Researcher: The target is a bacteriocin immunity protein from Ligilactobacillus.

Target sequence: MEEKITENEIVRESYNFILDSSITDNERKAFINFKNSLGVGTEFSSALLDLSGDLRQIAVKNISKHVGLTPNVSEFYQKIVNYGQIKLNWARGLASYGMLF

Starting nanobody, numbered sequentially rather than by an antibody scheme: EVQLVESGGGLVQPGGSLRLSCAASGFTLNPNVSIGWVRRAPGKGEELVAYLEIGDGYTDYADSVKGRFTISADISKNTAYLQMNSLRVEDTAVYYCAKINLLSSDYIEHWGQGTLVTVSS

Co-folded model of the target and the binder:
């Protein structure tokens, strides 16, 4: 059974965070922006990069306060970063297999 | 062993400029690395003044230094920099270079020893 996060799971988890009372207002705003971007037709990869960037900015601004992302949001952030790395690795594998020979 | 060695601090008048260097050893400044500059003034807590992700060039700055400070890196010299312009007395602090990983629980994996910047007329 594959346990890799899918595009549909990313969208579902992001929407659930909007309703989650335990996350910060800045975190909720990032997920709302993601939802709105998808609603106006922004391509998924572009919208996800923006979400990843918004969460990154929140984490960076709190580095010296030792108050990171909310734990569940931090775990989700790691998943979407890994999702991007998995896509890069798949593209490298495809290029090595079929495109370079 | 991972090391970060800062240099370039000193005494400067308000309105002056300094360029801090952070020489890395024991690891390379590659696309997966992030570097930050953190300052500590007497009687104050830590403040992250600049942040850089090598891979995509993303930067972020504290509001107190935006437009005046610029973080950069030279991968071929394995060195990061902080250009500080239009310095003010309140910029007086010990400046530390830090290796940062937002995917770790502590975020700051390694610190340098710091370099003192004094801004005084």
């Amino acid at each position: 059974m594959e346990e890799k996060i899918t595009e549909n799971e990313i969208v579902r988890e992001s929407y659930n965070f909007i309703l989650d009372s335990s996350i910060t207002d800045n975190e909720r705003k990032a997920f709302i922006n993601f939802k709105n971007s998808l609603g106006v037709g922004t391509e998924f990869s572009s919208a996800l990069l923006d979400l990843s960037g918004d969460l990154r900015q929140i984490a960076v601004k709190n580095i010296s306060k030792h108050v990171g992302l909310t734990p569940n949001v931090s775990e989700f952030y790691q998943k979407i970063v890994n999702y991007g790395q998995i896509k890069l690795n798949w593209a490298r594998g495809l290029a090595s297999y079929g495109m370079l020979f | 062993e991972v090391q970060l060695v800062e240099s370039g601090g000193g005494l400067v008048q308000p309105g002056g400029s300094l360029r801090l260097s952070c020489a890395a050893s024991g690891f390379t400044l590659n696309p997966n690395v992030s570097i930050g500059w953190v300052r500590r003034a007497p009687g104050k807590g830590e403040e992250l003044v600049a942040y850089l992700e090598i891979g995509d060039g993303y930067t972020d700055y504290a509001d107190s230094v935006k437009g005046r400070f610029t973080i950069s890196a030279d991968i071929s010299k394995n060195t990061a920099y902080l250009q500080m312009n239009s310095l003010r007395v309140e910029d007086t602090a010990v400046y530390y270079c830090a290796k940062i990983n937002l995917l770790s629980s502590d975020y700051i994996e390694h610190w340098g020893q710091g370099t003192l910047v004094t801004v005084s007329s």

Modeller: Every structure here, and every gain or loss in binding, is a computational estimate rather than a measurement.

Researcher: How does a variant with Tyr58Arg in CDR2 and Leu102Phe in CDR3 bind, compared with the starting nanobody?

Modeller: It is predicted to bind far more weakly, so the start remains the working design. Binder Tyr58 originally rests against target Arg56, and binder Leu102 against the target's helical Arg56, Ala59, Val60 and Ile63. The variant has no reliable placement. Repulsion between arginines and crowding by phenylalanine are both plausible, but their effects cannot be separated.

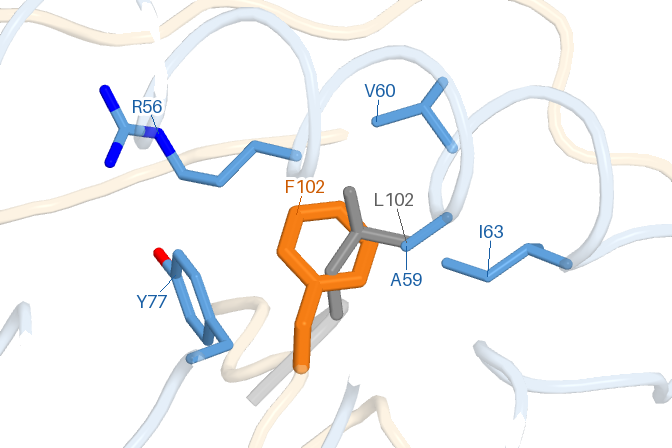
Leu102Phe, with the old side chain gray, the new one orange, and target Arg56, Ala59, Val60, Ile63 and Tyr77 blue. These views use one predicted model apiece and draw its polar contacts as dashes; the text goes by what most predictions agree on, which may be fewer bonds.

Researcher: What would you expect from Leu103Tyr and Tyr107Ser, both in CDR3?

Modeller: Expect stronger binding; this becomes the working design. Binder Tyr103 keeps leucine's contacts with target Tyr77 and Gln78, loses Val81, and adds a backbone hydrogen bond to Ser74. Binder Ser107 retains only target Ile63, giving up Ala59, Gly68 and a hydrogen bond to Leu69's backbone. New hydrogen bonds join binder framework Glu46 to target His66, and the backbones of binder Ser105 and target Gly68. The loop may sit better, though neither substitution can take sole credit.

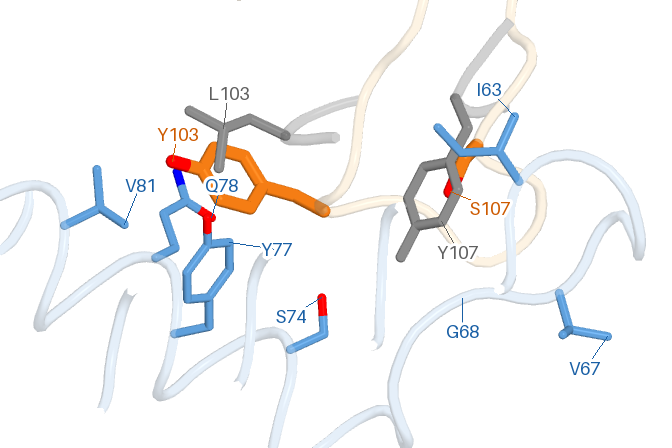
Leu103Tyr and Tyr107Ser among target residues including Ile63, Gly68, Ser74, Tyr77 and Gln78.

Researcher: Does binding survive Ser104Leu in CDR3 intact?

Modeller: Yes, predicted binding improves, and the substitution is kept. The binder's serine only grazes target Gly68 and Ser74, and leucine grazes just Gly68, so the contacts do not explain the gain.

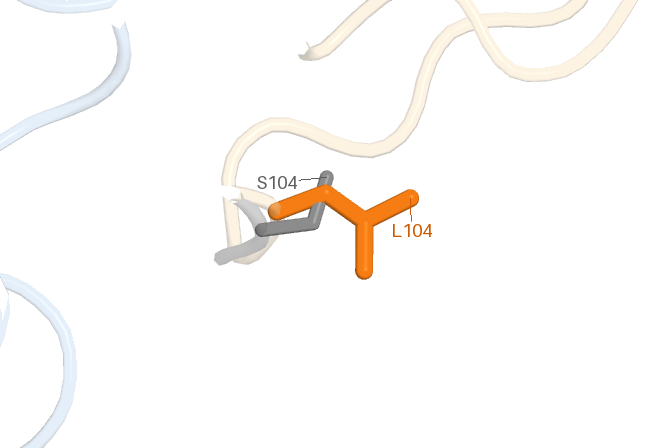
Ser104Leu, with no target residue near enough to be drawn.

Researcher: How does the Tyr58Asp variant compare with the working design?

Modeller: Its modelled binding is weaker, so tyrosine stays. Aspartate replaces the ring's packing against target Arg56 with a salt bridge, but binder Asp56 loses its own bridge to that arginine. Binder Asp60 gains a hydrogen bond to target Gln57. The variant seems to trade one salt bridge for another while sacrificing the ring.

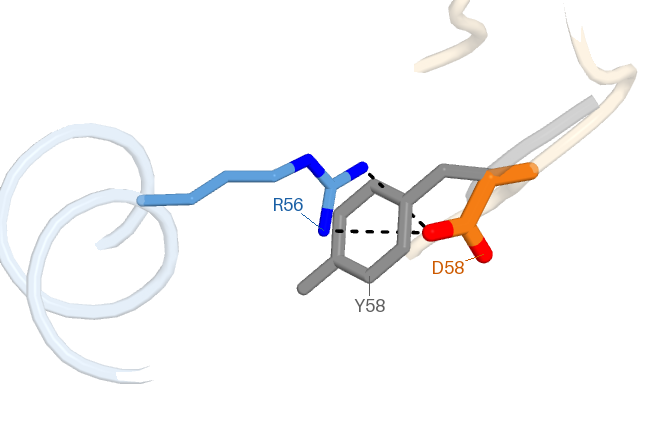
Tyr58Asp beside target Arg56.

Researcher: What should I expect from Leu102Trp?

Modeller: Expect much weaker binding, so leucine is retained. In the working design it lies against target Ala59, Val60 and Ile63. Tryptophan keeps Ala59 but otherwise meets target Leu55, Arg56, Leu69 and Tyr77, and the binder shifts. Despite some new contacts elsewhere, binder Ser105 loses its hydrogen bond to target Gly68, and binder Asp106 its bond and packing with target His66. The large ring probably cannot fit without displacing CDR3.

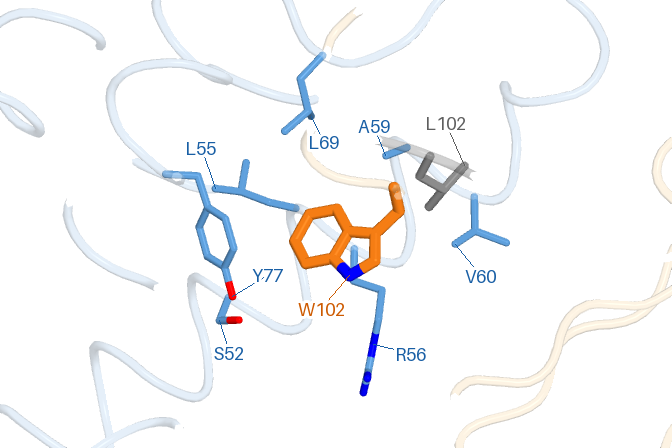
Leu102Trp among target residues including Leu55, Arg56, Ala59, Val60, Leu69 and Tyr77.

Researcher: Does binding hold up with Tyr51Trp in CDR2 and Ser105Ile in CDR3?

Modeller: No, it is predicted to fall sharply, and neither is kept. Beforehand, binder Tyr51 covers target Val60 and Ile63, while binder Ser105 bonds to target Gly68 backbone to backbone. No dependable complex emerges for the variant. Tryptophan might crowd the helix, or branched isoleucine might strain the loop, but the cause is unresolved.

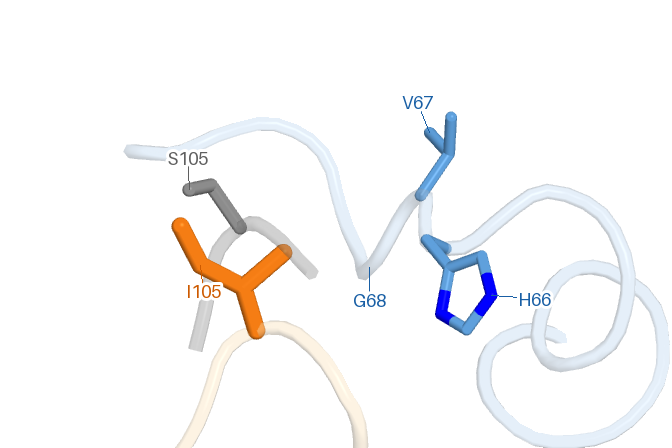
Ser105Ile beside target His66, Val67 and Gly68.

Researcher: How does a variant pairing Gly55Trp in CDR2 with Ser105Pro bind?

Modeller: It is computed to bind more tightly, and both substitutions enter the working design. Binder Gly55 has no consistent contact, whereas tryptophan reaches target Gln85, Trp90 and Ala91. Binder Pro105 preserves the backbone bond to target Gly68, and binder Leu102 regains contact with target Arg56. Tryptophan may bury more surface and proline may stiffen the loop, but their shares are unknown.

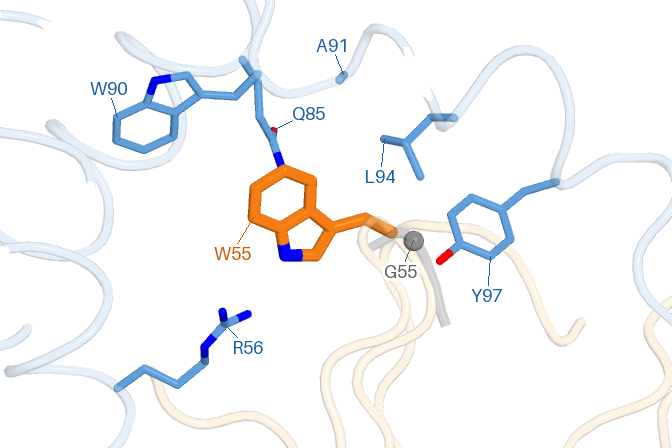
Gly55Trp, with the old binder laid onto the new pose, near target residues including Gln85, Trp90 and Ala91.

Researcher: What would you expect if Asp106Ile and Ile108Tyr were applied to CDR3?

Modeller: Expect weaker binding; the pair is set aside. Binder Ile106 still touches target His66 but cannot supply aspartate's hydrogen bond, and binder Glu46 stops packing against that histidine. Binder Tyr108 keeps isoleucine's contact with target Ile63 and adds His66, while binder Ser107 picks up target Ile63. The extra packing apparently fails to offset the lost polar interaction.

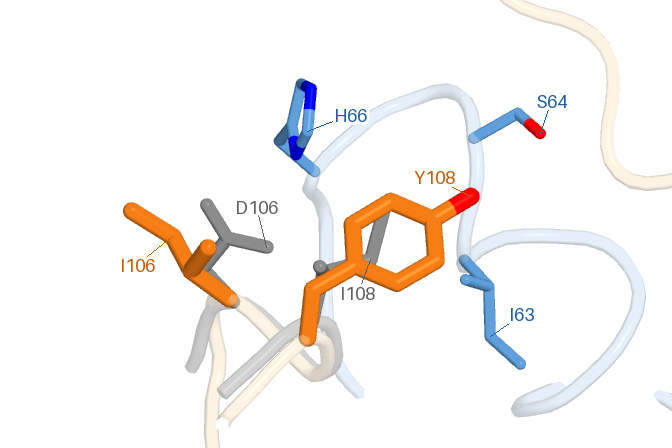
Asp106Ile and Ile108Tyr beside target Ile63, Ser64 and His66.

Researcher: Does binding survive Ile54Val in CDR2?

Modeller: It weakens in the prediction, so isoleucine stays. Binder Ile54 only brushes target Tyr97 and Leu100, and the shorter valine makes no lasting contact. Binder Trp55 also loses target Trp90, and binder Leu102 loses target Arg56, suggesting that isoleucine helps position other interface residues.

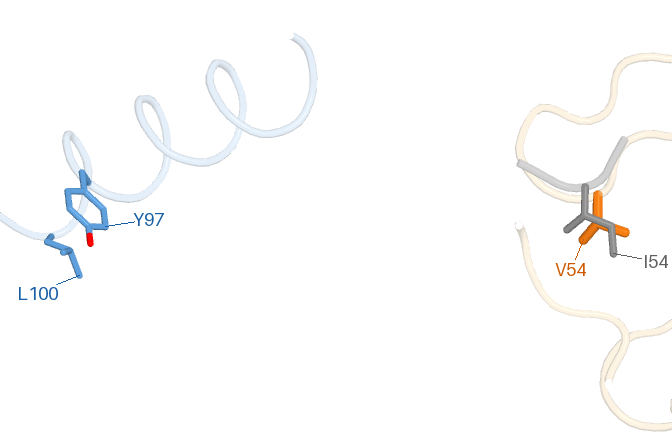
Ile54Val with target Tyr97 and Leu100.

Researcher: How does Asp106Leu compare with the working design?

Modeller: It is predicted to bind more weakly and is dropped. Leucine lies against target His66 without aspartate's hydrogen bond, and binder Glu46 again loses its packing there, although binder framework Leu48 gains a backbone hydrogen bond to target Ser64. This lone substitution supports the inference that the histidine prefers a polar partner.

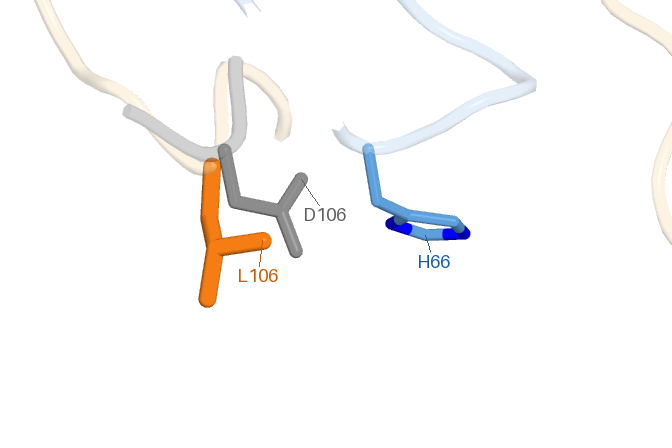
Asp106Leu beside target His66.

Researcher: What would you expect from Glu53Gln in CDR2 with Ile100Gln in CDR3?

Modeller: Expect a large loss of binding, so neither carries forward. Binder Glu53 packs against target Arg56 and forms a salt bridge with it, while binder Ile100 meets target Ile63. The variant cannot be placed with confidence. One glutamine removes a complementary charge and the other puts an amide at a hydrophobic contact; either could matter.

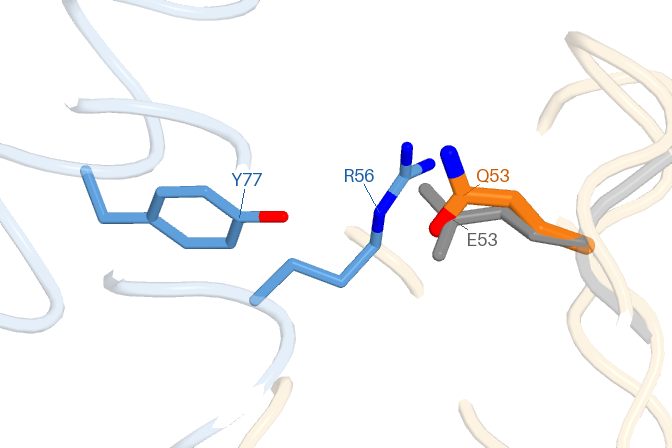
Glu53Gln, with the variant laid onto the earlier design's pose, beside target Arg56 and Tyr77.

Researcher: Does binding stay intact with Asp56Ser in CDR2 and Ile100Thr?

Modeller: No, computed binding declines, and the working design stands. Binder Asp56's salt bridge to target Arg56 gives way to a glancing serine contact. Binder Thr100 still meets target Ile63. Binder Glu53 and Asp60 lose packing against target Arg56 and Val60 respectively, while binder Leu102 gains target Tyr77. Both the missing charge and threonine's polarity could contribute.

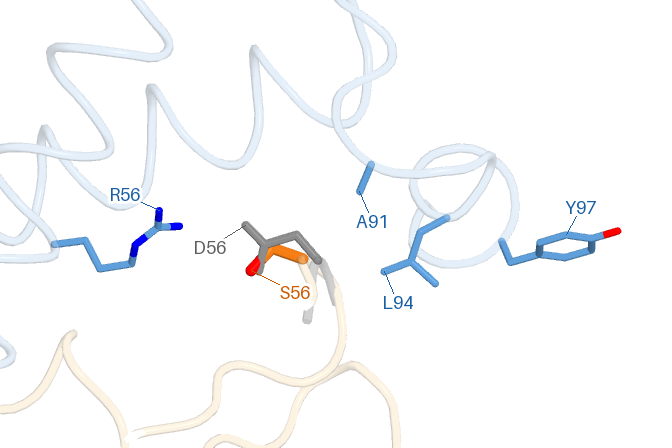
Asp56Ser with target Arg56, Ala91, Leu94 and Tyr97.

Researcher: How does the variant with Trp55Lys and Pro105Tyr bind?

Modeller: More weakly than the working design, the prediction says, so both are discarded. Lysine gives up tryptophan's contacts with target Gln85, Trp90 and Ala91 and only skims Val81. Binder Tyr105 keeps the backbone bond to target Gly68 and adds contact with Val67, while binder Leu102 loses target Arg56. Losing tryptophan's broad surface is a plausible cause, though removing proline may also count.

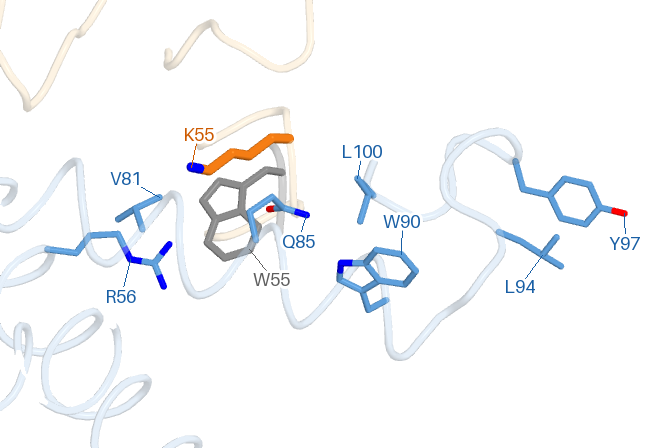
Trp55Lys among target residues including Val81, Gln85 and Trp90.

Researcher: What should I expect from Tyr103Gly?

Modeller: Expect far weaker binding; tyrosine remains. Glycine preserves the backbone hydrogen bond to target Ser74 but has no side chain to lay against target Tyr77 and Gln78. That packing appears important, and glycine may also loosen the loop.

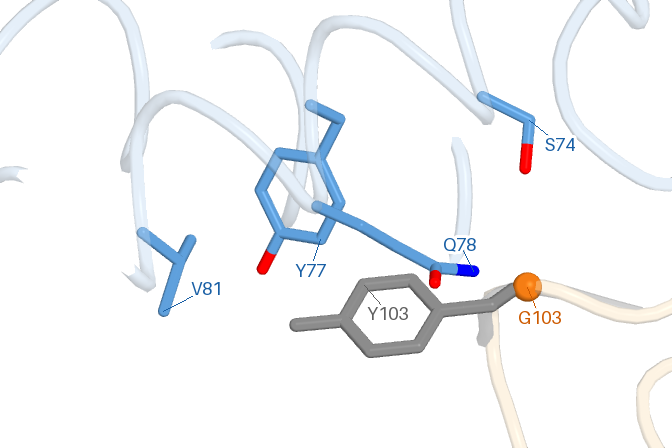
Tyr103Gly beside target Ser74, Tyr77, Gln78 and Val81.

Researcher: Does binding withstand Tyr58Ser together with Ile100Val?

Modeller: No, modelled binding drops steeply, and neither is adopted. Binder Val100 keeps contact with target Ile63, but binder Ser58 hardly reaches target Arg56, where tyrosine lay. That arginine loses its salt bridges with binder Glu53 and Asp56 and gains one with binder Asp60. Binder Glu46 also loses packing against target His66. Tyrosine may help orient the arginine, although valine's part is not isolated.

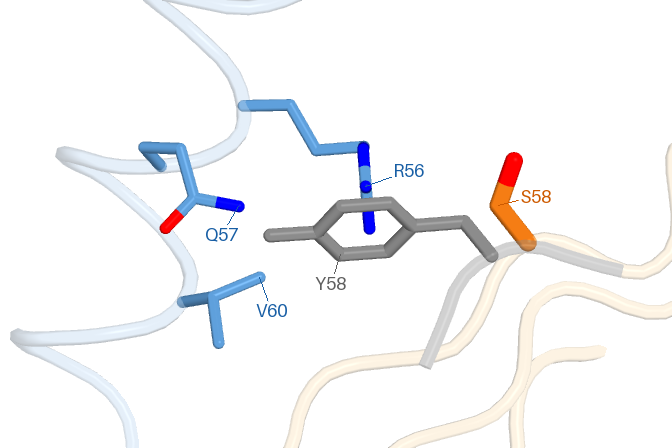
Tyr58Ser beside target Arg56, Gln57 and Val60.

Researcher: How does the Leu102Asp variant compare?

Modeller: It is predicted to bind far more weakly, so leucine stays. Leucine nestles among target Arg56, Ala59, Val60 and Ile63, whereas the variant yields no trustworthy arrangement. Burying a charge on this largely hydrophobic patch probably costs more than the nearby arginine can repay.

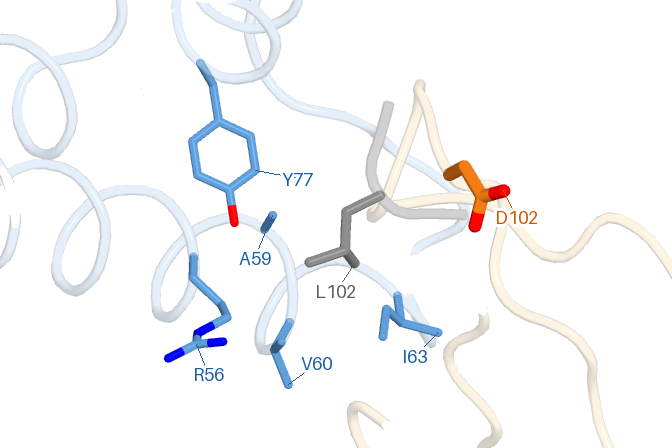
Leu102Asp, with the variant laid onto the earlier design's pose, among target Arg56, Ala59, Val60, Ile63 and Tyr77.

Researcher: Which design ranks best overall?

Modeller: The one carrying Gly55Trp, Leu103Tyr, Ser104Leu, Ser105Pro and Tyr107Ser. It is predicted to bind far better than the start, with a confidently modelled interface.

Its sequence: EVQLVESGGGLVQPGGSLRLSCAASGFTLNPNVSIGWVRRAPGKGEELVAYLEIWDGYTDYADSVKGRFTISADISKNTAYLQMNSLRVEDTAVYYCAKINLYLPDSIEHWGQGTLVTVSS

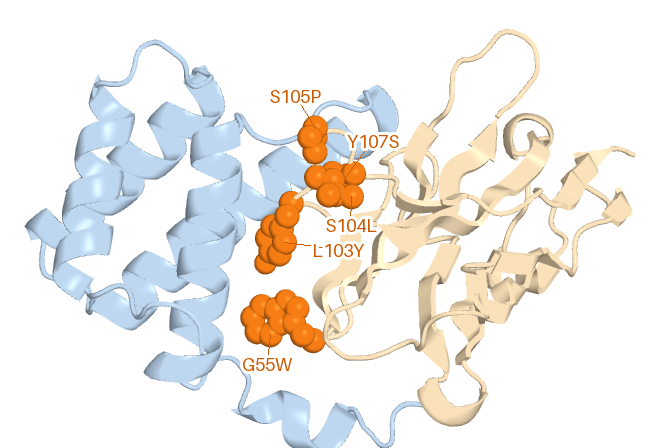
The whole final complex, with the target pale blue, the binder pale orange, and side chains that differ from the start as orange spheres.

Researcher: What does this target want from a binder?

Modeller: The predictions favor hydrophobic cover for the target's Ala59, Val60 and Ile63 patch, supplied by binder Leu48, Tyr51, Ile100, Leu102 and Ile108. Around target Arg56, they favor binder acids Glu53 and Asp56 alongside the ring of Tyr58. Nearby, binder Asp60 pairs with target Lys61.

They also favor aromatic surfaces: binder Tyr103 against target Tyr77 and Gln78, and binder Trp55 against target Gln85, Trp90 and Ala91, though that tryptophan's benefit is never separated from binder Pro105's. The target's loop takes hydrogen bonds, at His66 with binder Glu46 and Asp106, and at Gly68 with the backbone of binder Pro105. Binder Ile54 and Leu104 are preferred despite little direct contact.

On the binder, the predictions argue most clearly against great bulk or negative charge at 102 and removing the side chain at 103, followed by replacing the ring at 58 or making 106 hydrophobic. Neutralizing the acids at 53 and 56 or replacing Ile100 also looks unfavorable, though that evidence comes only from paired substitutions.